The starting design is a 69-residue minibinder that sits against an AAA family ATPase from an Actinomycetota bacterium.

Target sequence: MEYSKLLSELREIESDEPFIIAIDGAAGSGKTTLAQKLLKDLSDVQVIHMDDLYEGWSDPLSPKLAERVTSQIFQPFMMQLPVNYQCFNWKLNRFDVMKSIHQSKYLIIEGVGSGQRRFEQYLNILIWIQIDPQIGFNRVIARDGEQVRTEMLKFLDDQNNHFLAELTEFRADYTLNGAP

Starting binder: MMVFITMKFEGENGMDVLRIKLPNEEEREEFLRDLAEYLGVSEESLPGAEVSEELARRAREFYEEWRRR

Backbone model:
């Protein structure tokens, strides 16, 4: 579907409660770009990036990730309590600081694993961005450089196994094309 | 138009929620009626309510079965 139709669909959904949107899709599919468009075009929005939440390259899509996201982000957000979460420092290769978001109507969480089954009880909307895997991979290498190729190949295996096991694309409420 | 029913409950690690997603208001009304009958409560007592962990668990199981239809 087109972005303008997605935006109109989201605006038509009435809710008086905190509203959580997950944007999932393969690395390089344009998840961050879509999140930034929605941040600009919707009102009262906060965005959280899964890239800040993985514990490095070692088993990034583990049950521990899901537990942290649930307890540090989703539960307090839904209860309209302060949201403070551990943010992974990729330069130092460790959790280093806490980040926070202010209260908002919308929370967008974007990244691989944001649409997993463990989150279904919290998500209002799951958006899938479809892309040819080779196009997505090439975008990541162009953006981040050749030095990440080895780690990205491993991450792509992790993500593909995750999407297959979680059926994330099938469970999506909306699908967008990630190719320009 | 997609619609939602939210219930809050005290879980093992503090307050938690159960969000039920339905494709339209007609199906929401049908679901709510059937769930209330299953749980032995009134329909108006469920949306937005704080419920017991046991009631939330039963509601989740009922919703999962409902989704398979």

All structures and outcomes here are computed predictions, with no measured affinity behind them.

The binder's N-terminal loop and first strand lay Met1, Met2 and Phe4 against a surface that includes target Ile13, Phe19 and Tyr174. Its second strand runs from target Met79 to Asp173, making backbone hydrogen bonds to the target loop at Gln121. On the binder's second helix, Arg67 forms a salt bridge with target Glu120, while Glu64 puts a like charge nearby. Each mutant is built on and compared with the best design so far, called the template.

## Mutant 1: positions 4 and 21

Phe4Ser with Lys21Leu has a strongly negative predicted effect. In the template, Phe4 rests against target Ile13, Phe19 and Asn124, and Lys21 forms a salt bridge with target Asp173. Serine offers little nonpolar surface and leucine no charge, which may explain why no reliable pose emerges.

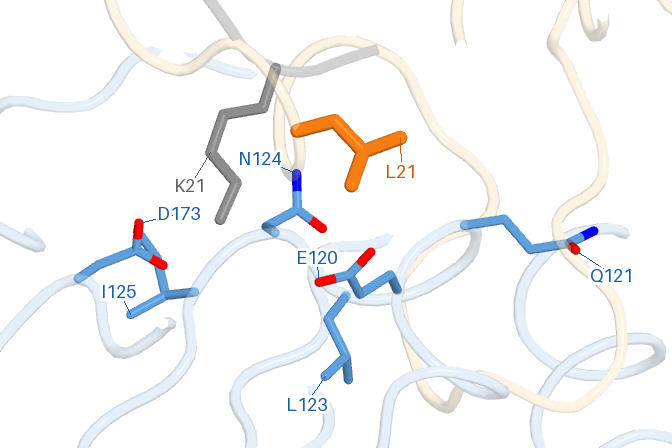
Lys21Leu laid onto the template pose, with the old side chain gray, the new one orange, and target residues including Asn124 and Asp173 blue. The close-ups each come from a single predicted structure, whose polar contacts are dashed; a bond that most other predictions lack is treated as absent in the text.

## Mutant 2: positions 16 and 19

With Asp16Trp and Arg19Tyr, predicted affinity decreases sharply. Binder Asp16 normally hydrogen-bonds to target Gln75 and Tyr122, and binder Arg19 to target Asn124 and the backbone of Pro18 and Tyr122. Bulky rings probably cannot reproduce this network, though the mutant's placement is too uncertain to tell.

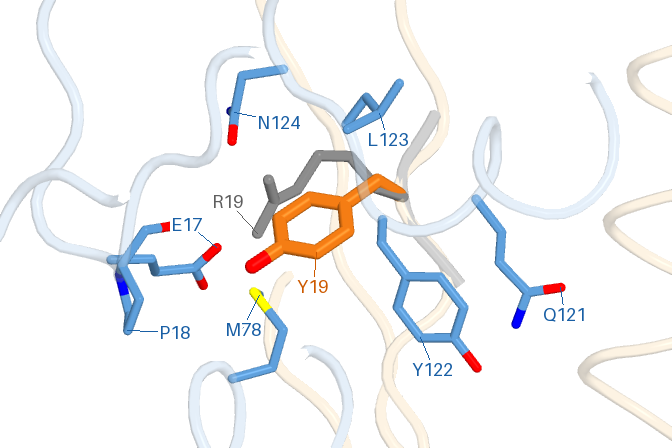
Arg19Tyr on the template pose, near target Pro18, Tyr122 and Asn124.

## Mutant 3: positions 2 and 19

Met2Thr and Arg19Phe make the design much less likely to bind, by the model. No dependable complex forms. Threonine may be too short to match methionine's packing against target Ile125, Asp173 and Tyr174, and phenylalanine lacks arginine's side-chain hydrogen-bond donors.

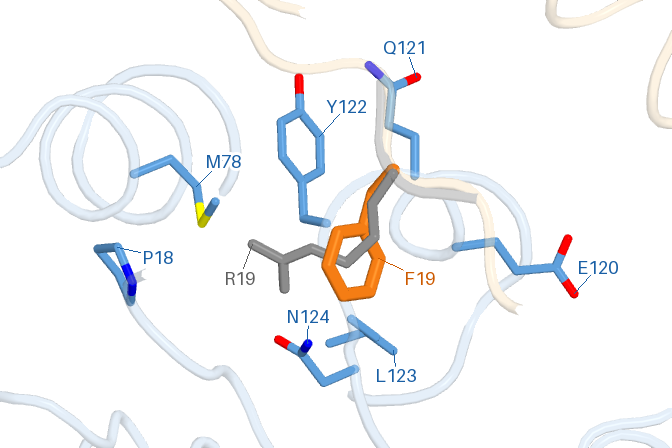
Arg19Phe on the template pose, beside target Met78, Tyr122 and Asn124.

## Mutant 4: positions 4 and 19

Under Phe4Ser and Arg19Trp, the modelled interface deteriorates severely, leaving the binder without a clear position. Both the ring that covers target Ile13 and Phe19 and the arginine that reaches the target backbone are gone, and either loss could be responsible.

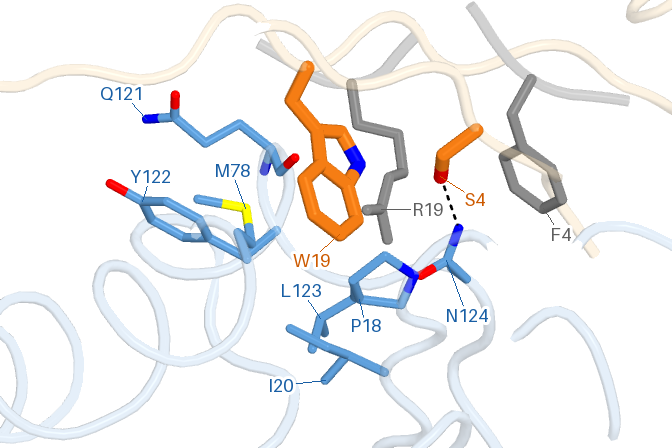
Arg19Trp and Phe4Ser, with target Met78, Tyr122 and Asn124.

## Mutant 5: positions 8 and 19

Lys8Trp plus Arg19Gln greatly decreases predicted affinity. The template's Lys8 lies against target Met79, where a rigid tryptophan may fit poorly. Glutamine remains polar but has neither arginine's reach nor its charge. The new contacts cannot be reliably assigned.

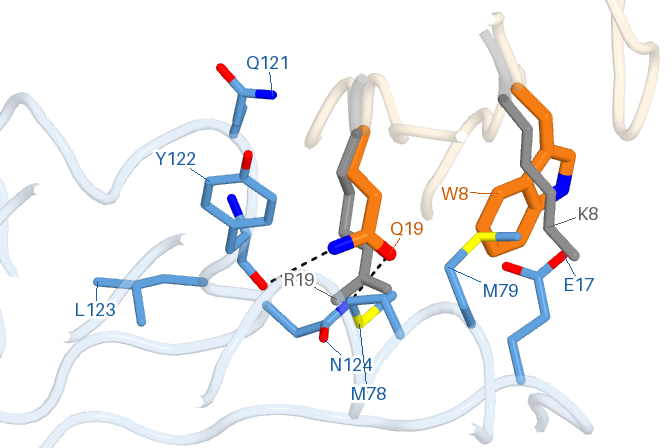
Arg19Gln and Lys8Trp, with target Met78, Met79 and Asn124.

## Mutant 6: positions 2 and 15

With Met2Leu and Met15Pro, the modelled interface improves, and this mutant becomes the template. Binder Leu2 still meets target Asp173 and Tyr174, though no longer Ile125, and binder Pro15 keeps the contact with target Met79. These contacts do not explain the gain. Both new residues are less flexible than methionine and may cost less to hold in place, but neither can be credited alone.

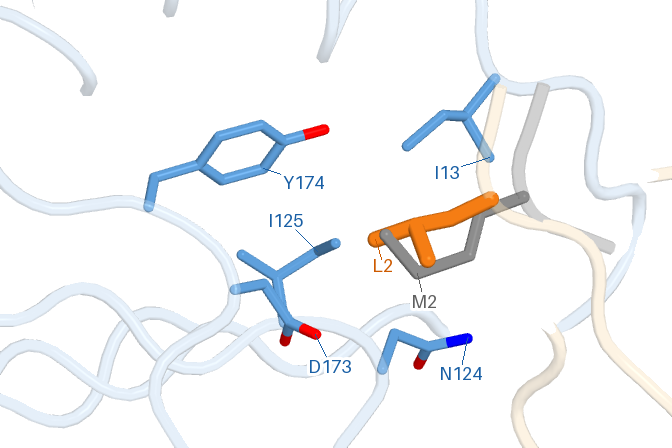
Met2Leu beside target Ile125, Asp173 and Tyr174.

## Mutant 7: positions 19 and 60

The predicted effect of Arg19Ser and Arg60Leu is negative. Binder Ser19 retains hydrogen bonds with target Asn124 and the Gln121 backbone but, probably because it is short, misses Pro18, Met78 and Tyr122. Binder position 60 gives up a faint contact with target Gln121, which binder Leu18 now packs against. Binder Thr6 also loses its hydrogen bond to target Glu17.

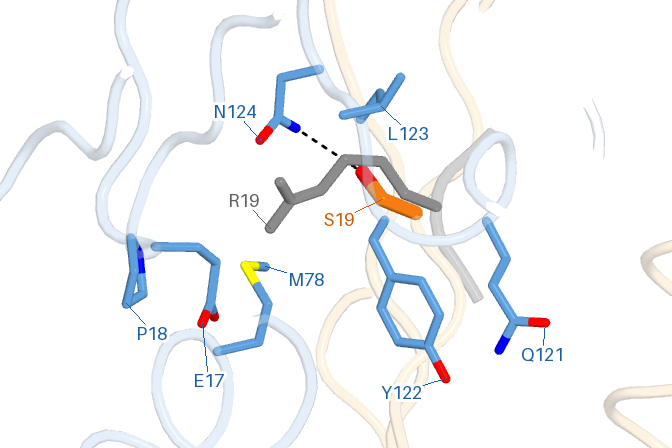
Arg19Ser among target Pro18, Gln121, Tyr122 and Asn124.

## Mutant 8: positions 4 and 19

Combining Phe4Val with Arg19Leu decreases predicted affinity steeply. Binder Leu19 lies along target Gln121 to Asn124 without the former hydrogen bonds, while binder Val4 only grazes target Asn124, apparently too small to reach Ile13 and Phe19. Binder Lys8 gains a salt bridge to target Glu17, but binder Thr6 loses its bond there, and binder Lys21 stops packing against target Asp173.

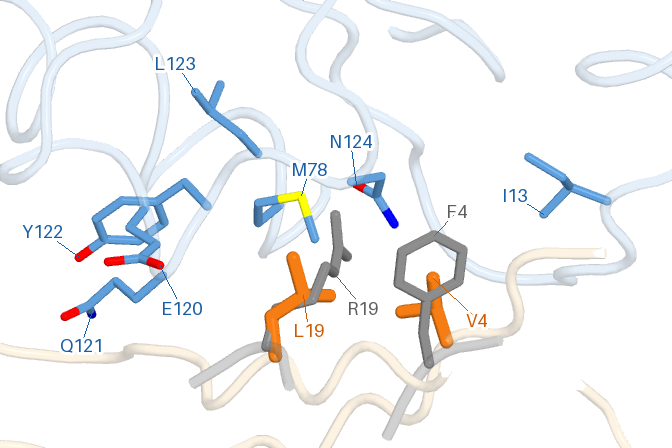
Arg19Leu and Phe4Val, with target Ile13, Leu123 and Asn124.

## Mutant 9: positions 17 and 19

A mutant carrying Val17Glu and Arg19Gln is far less likely to bind, by the model, and has no settled pose. The template's Val17 nestles against target Met78 and Tyr122, a largely nonpolar site where burying a carboxylate is probably costly. Shortening binder residue 19 may add to the damage.

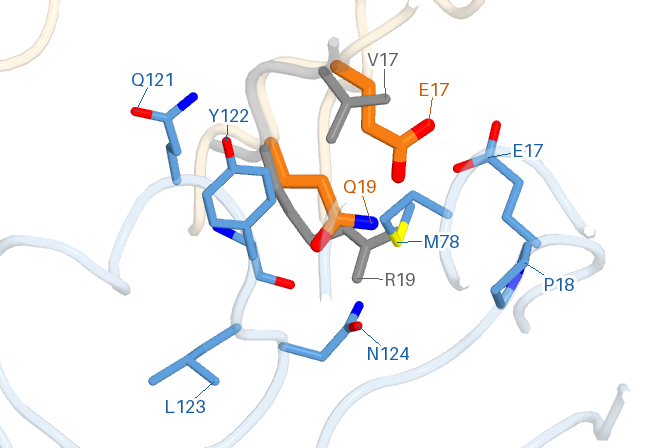
Arg19Gln and Val17Glu on the template pose, near target Met78, Gln121 and Tyr122.

## Mutant 10: positions 6 and 18

For Thr6Lys with Leu18Tyr, the predicted effect is strongly negative. The template's Thr6 hydrogen-bonds to target Glu17, whereas its Leu18 merely brushes target Gln121. Lysine could in principle pair with the glutamate, yet no convincing complex appears, and the contacts leave the cause open.

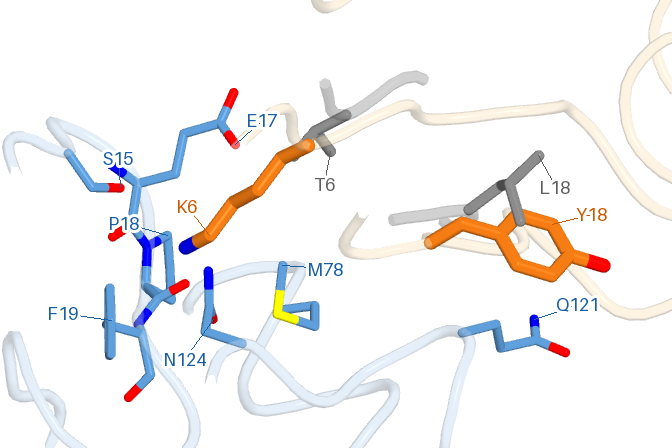
Thr6Lys and Leu18Tyr on the template pose, with target Glu17 and Gln121.

## Mutant 11: positions 16 and 21

Asp16Tyr and Lys21Arg cause the modelled interface to deteriorate badly, and the binder shifts. Its Tyr16 only skims target Gln75, Met79 and Tyr122, and its Arg21, though still positive, hardly reaches target Asp173. Binder Leu2 also leaves Asp173, and binder Val17 loses its backbone hydrogen bond to target Gln121. The original polar pair may help keep the strand aligned.

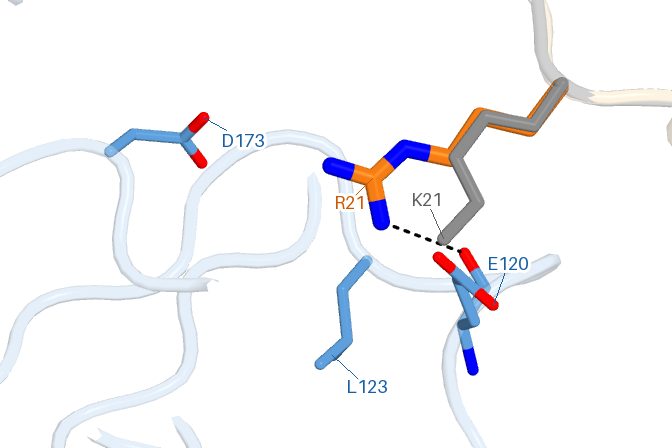
Lys21Arg near target Glu120, Leu123 and Asp173, with the template laid onto the new pose.

## Mutant 12: positions 16 and 21

With Asp16Thr and Lys21Val, predicted affinity decreases greatly, and the binder cannot be placed with confidence. Both replacements generally suit strands, but valine cannot form the salt bridge to target Asp173, and threonine may miss aspartate's hydrogen bonds to target Gln75 and Tyr122.

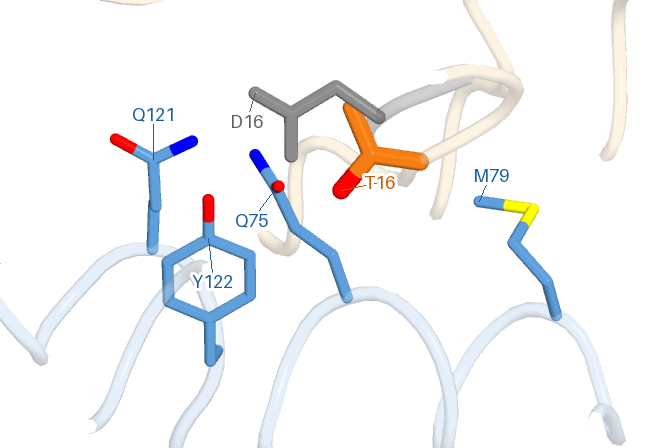
Asp16Thr on the template pose, beside target Gln75, Met79 and Tyr122.

## Mutant 13: positions 2 and 4

Leu2Ser together with Phe4Met leaves the design much less likely to bind, by the model. Its pose is unresolved. Serine probably forfeits leucine's packing against target Asp173 and Tyr174, and methionine, although hydrophobic, may be a poor substitute for a flat ring against target Ile13 and Phe19.

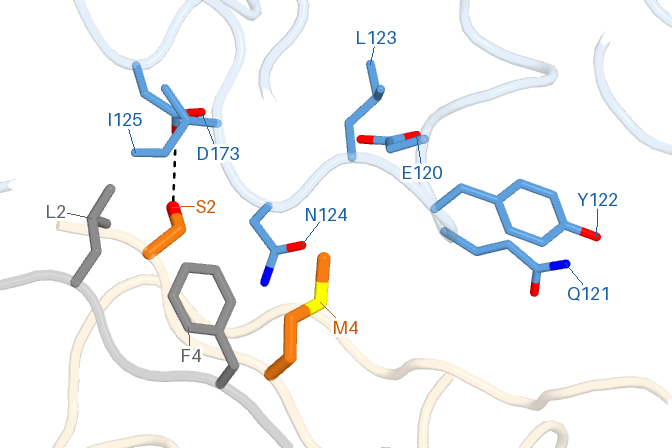
Phe4Met and Leu2Ser, with target Asn124, Ile125 and Asp173.

## Mutant 14: positions 19 and 20

Arg19Leu with Ile20Phe increases predicted affinity, and both replacements enter the template. Binder Leu19 keeps the backbone hydrogen bond with target Gln121 and packs against target Leu123 and Asn124, so arginine's side-chain bonds are dispensable here. Binder position 20 makes no lasting target contact before or after, and any contribution may come through the binder's own fold. Mutant 8 also carries Arg19Leu, so the accompanying replacement matters: keeping Phe4, adding Phe20, or both.

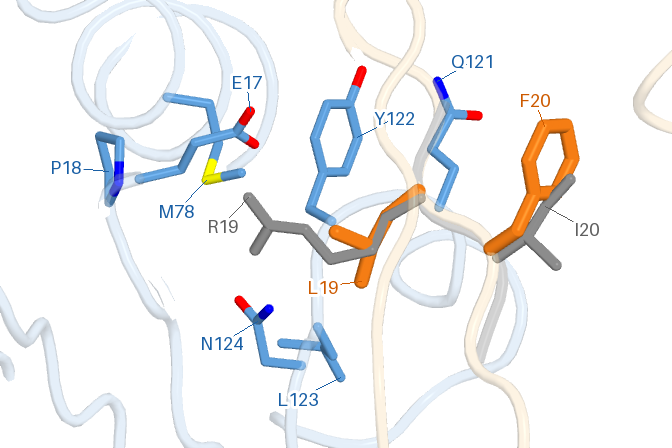
Arg19Leu and Ile20Phe, with target Gln121, Leu123 and Asn124.

## Mutant 15: positions 19 and 21

After Leu19Val and Lys21Arg, the modelled interface deteriorates. Binder Val19 holds the backbone bond and touches target Gln121, Tyr122 and Asn124, but not Leu123. Binder Arg21 preserves the hydrogen bond to the target Asn124 backbone and the salt bridge to Asp173, without lysine's packing. Binder Thr6 loses its bond to target Glu17. These losses seem to outweigh new packing of binder Phe4 and Leu18 against target Ile125 and Gln121, respectively.

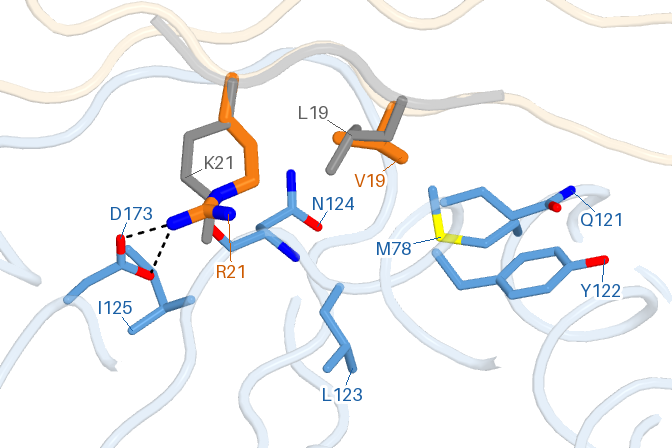
Leu19Val and Lys21Arg beside target Leu123, Asn124 and Asp173.

## Mutant 16: positions 2 and 60

Leu2Asn and Arg60Met have a large negative predicted effect. The binder moves: its Asn2 hydrogen-bonds to target Asn124 through the backbone, and its Phe4 abandons target Ile13 and Phe19 for Met78 and Tyr122. Binder Met60 lacks the hydrogen bond that Arg60 makes to target Gln121 in this template. Losing leucine's hold on target Asp173 and Tyr174 plausibly permits the slide.

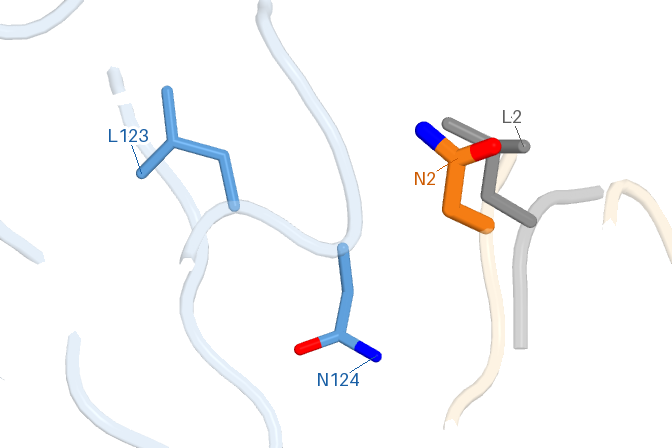
Leu2Asn near target Leu123 and Asn124, with the template laid onto the new pose.

## Mutant 17: positions 16 and 22

Asp16Tyr paired with Leu22Gly sharply decreases predicted affinity, and no trustworthy pose remains. The carboxylate that bonds to target Gln75 and Tyr122 is again removed. Binder Leu22 has no persistent target contact, but glycine may loosen its strand.

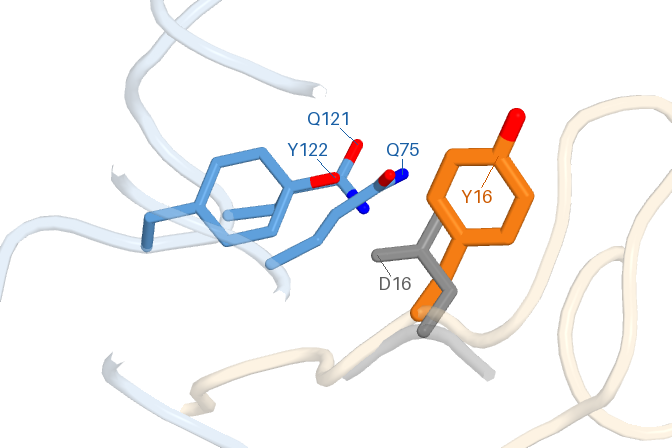
Asp16Tyr on the template pose, near target Gln75, Gln121 and Tyr122.

## Mutant 18: positions 1 and 60

Met1Lys and Arg60Ala leave predicted affinity essentially unchanged, so the template stays. Binder Met1 rests on target Glu12 and Ile13, whereas the lysine just grazes Glu12. Alanine drops the hydrogen bond to target Gln121, while binder Leu18 gains packing there. The lost contacts appear to be minor or compensated.

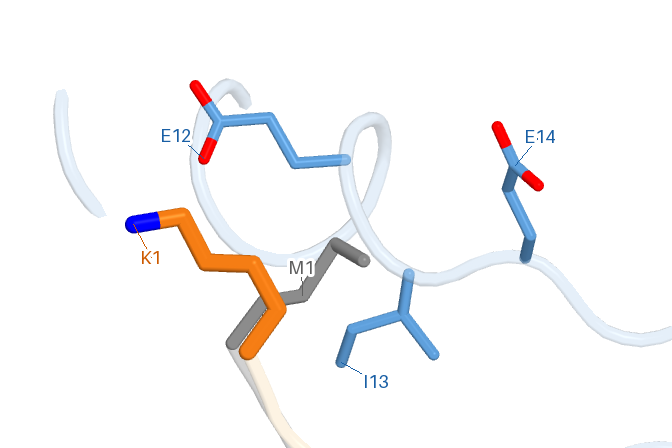
Met1Lys beside target Glu12, Ile13 and Glu14.

## The resulting design

The best design is mutant 14, which carries Met2Leu, Met15Pro, Arg19Leu and Ile20Phe. By the model, it is far more likely to bind than the starting design, and its interface is confidently predicted.

Final binder: MLVFITMKFEGENGPDVLLFKLPNEEEREEFLRDLAEYLGVSEESLPGAEVSEELARRAREFYEEWRRR

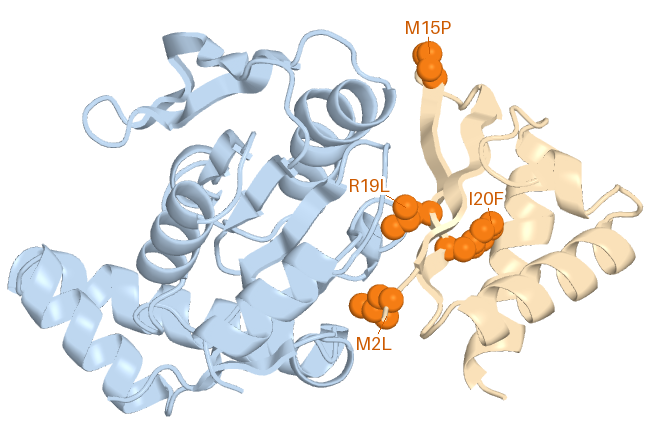
The whole final complex, with the target pale blue, the binder pale orange and side chains that differ from the start as orange spheres.

Because replacements come in pairs, preferences at single positions are inferences. The predictions favor a binder strand whose backbone bonds to target Gln121, supported by nonpolar side chains: leucine at 2 against target Tyr174, phenylalanine at 4 against target Ile13 and Phe19, valine at 17 against target Met78, and leucine at 19 against target Leu123. Binder Pro15 and Phe20 are best kept with their partners, Leu2 and Leu19.

Around this packing, they favor specific polar residues: threonine at 6 for target Glu17, aspartate at 16 for target Gln75 and Tyr122, and lysine at 21 for target Asp173. Binder positions 1 and 60 look more tolerant. The predictions disfavor designs that put small polar residues at 2, charge at 17 or aromatic rings at 19, and those that replace binder Phe4, Asp16 or Lys21.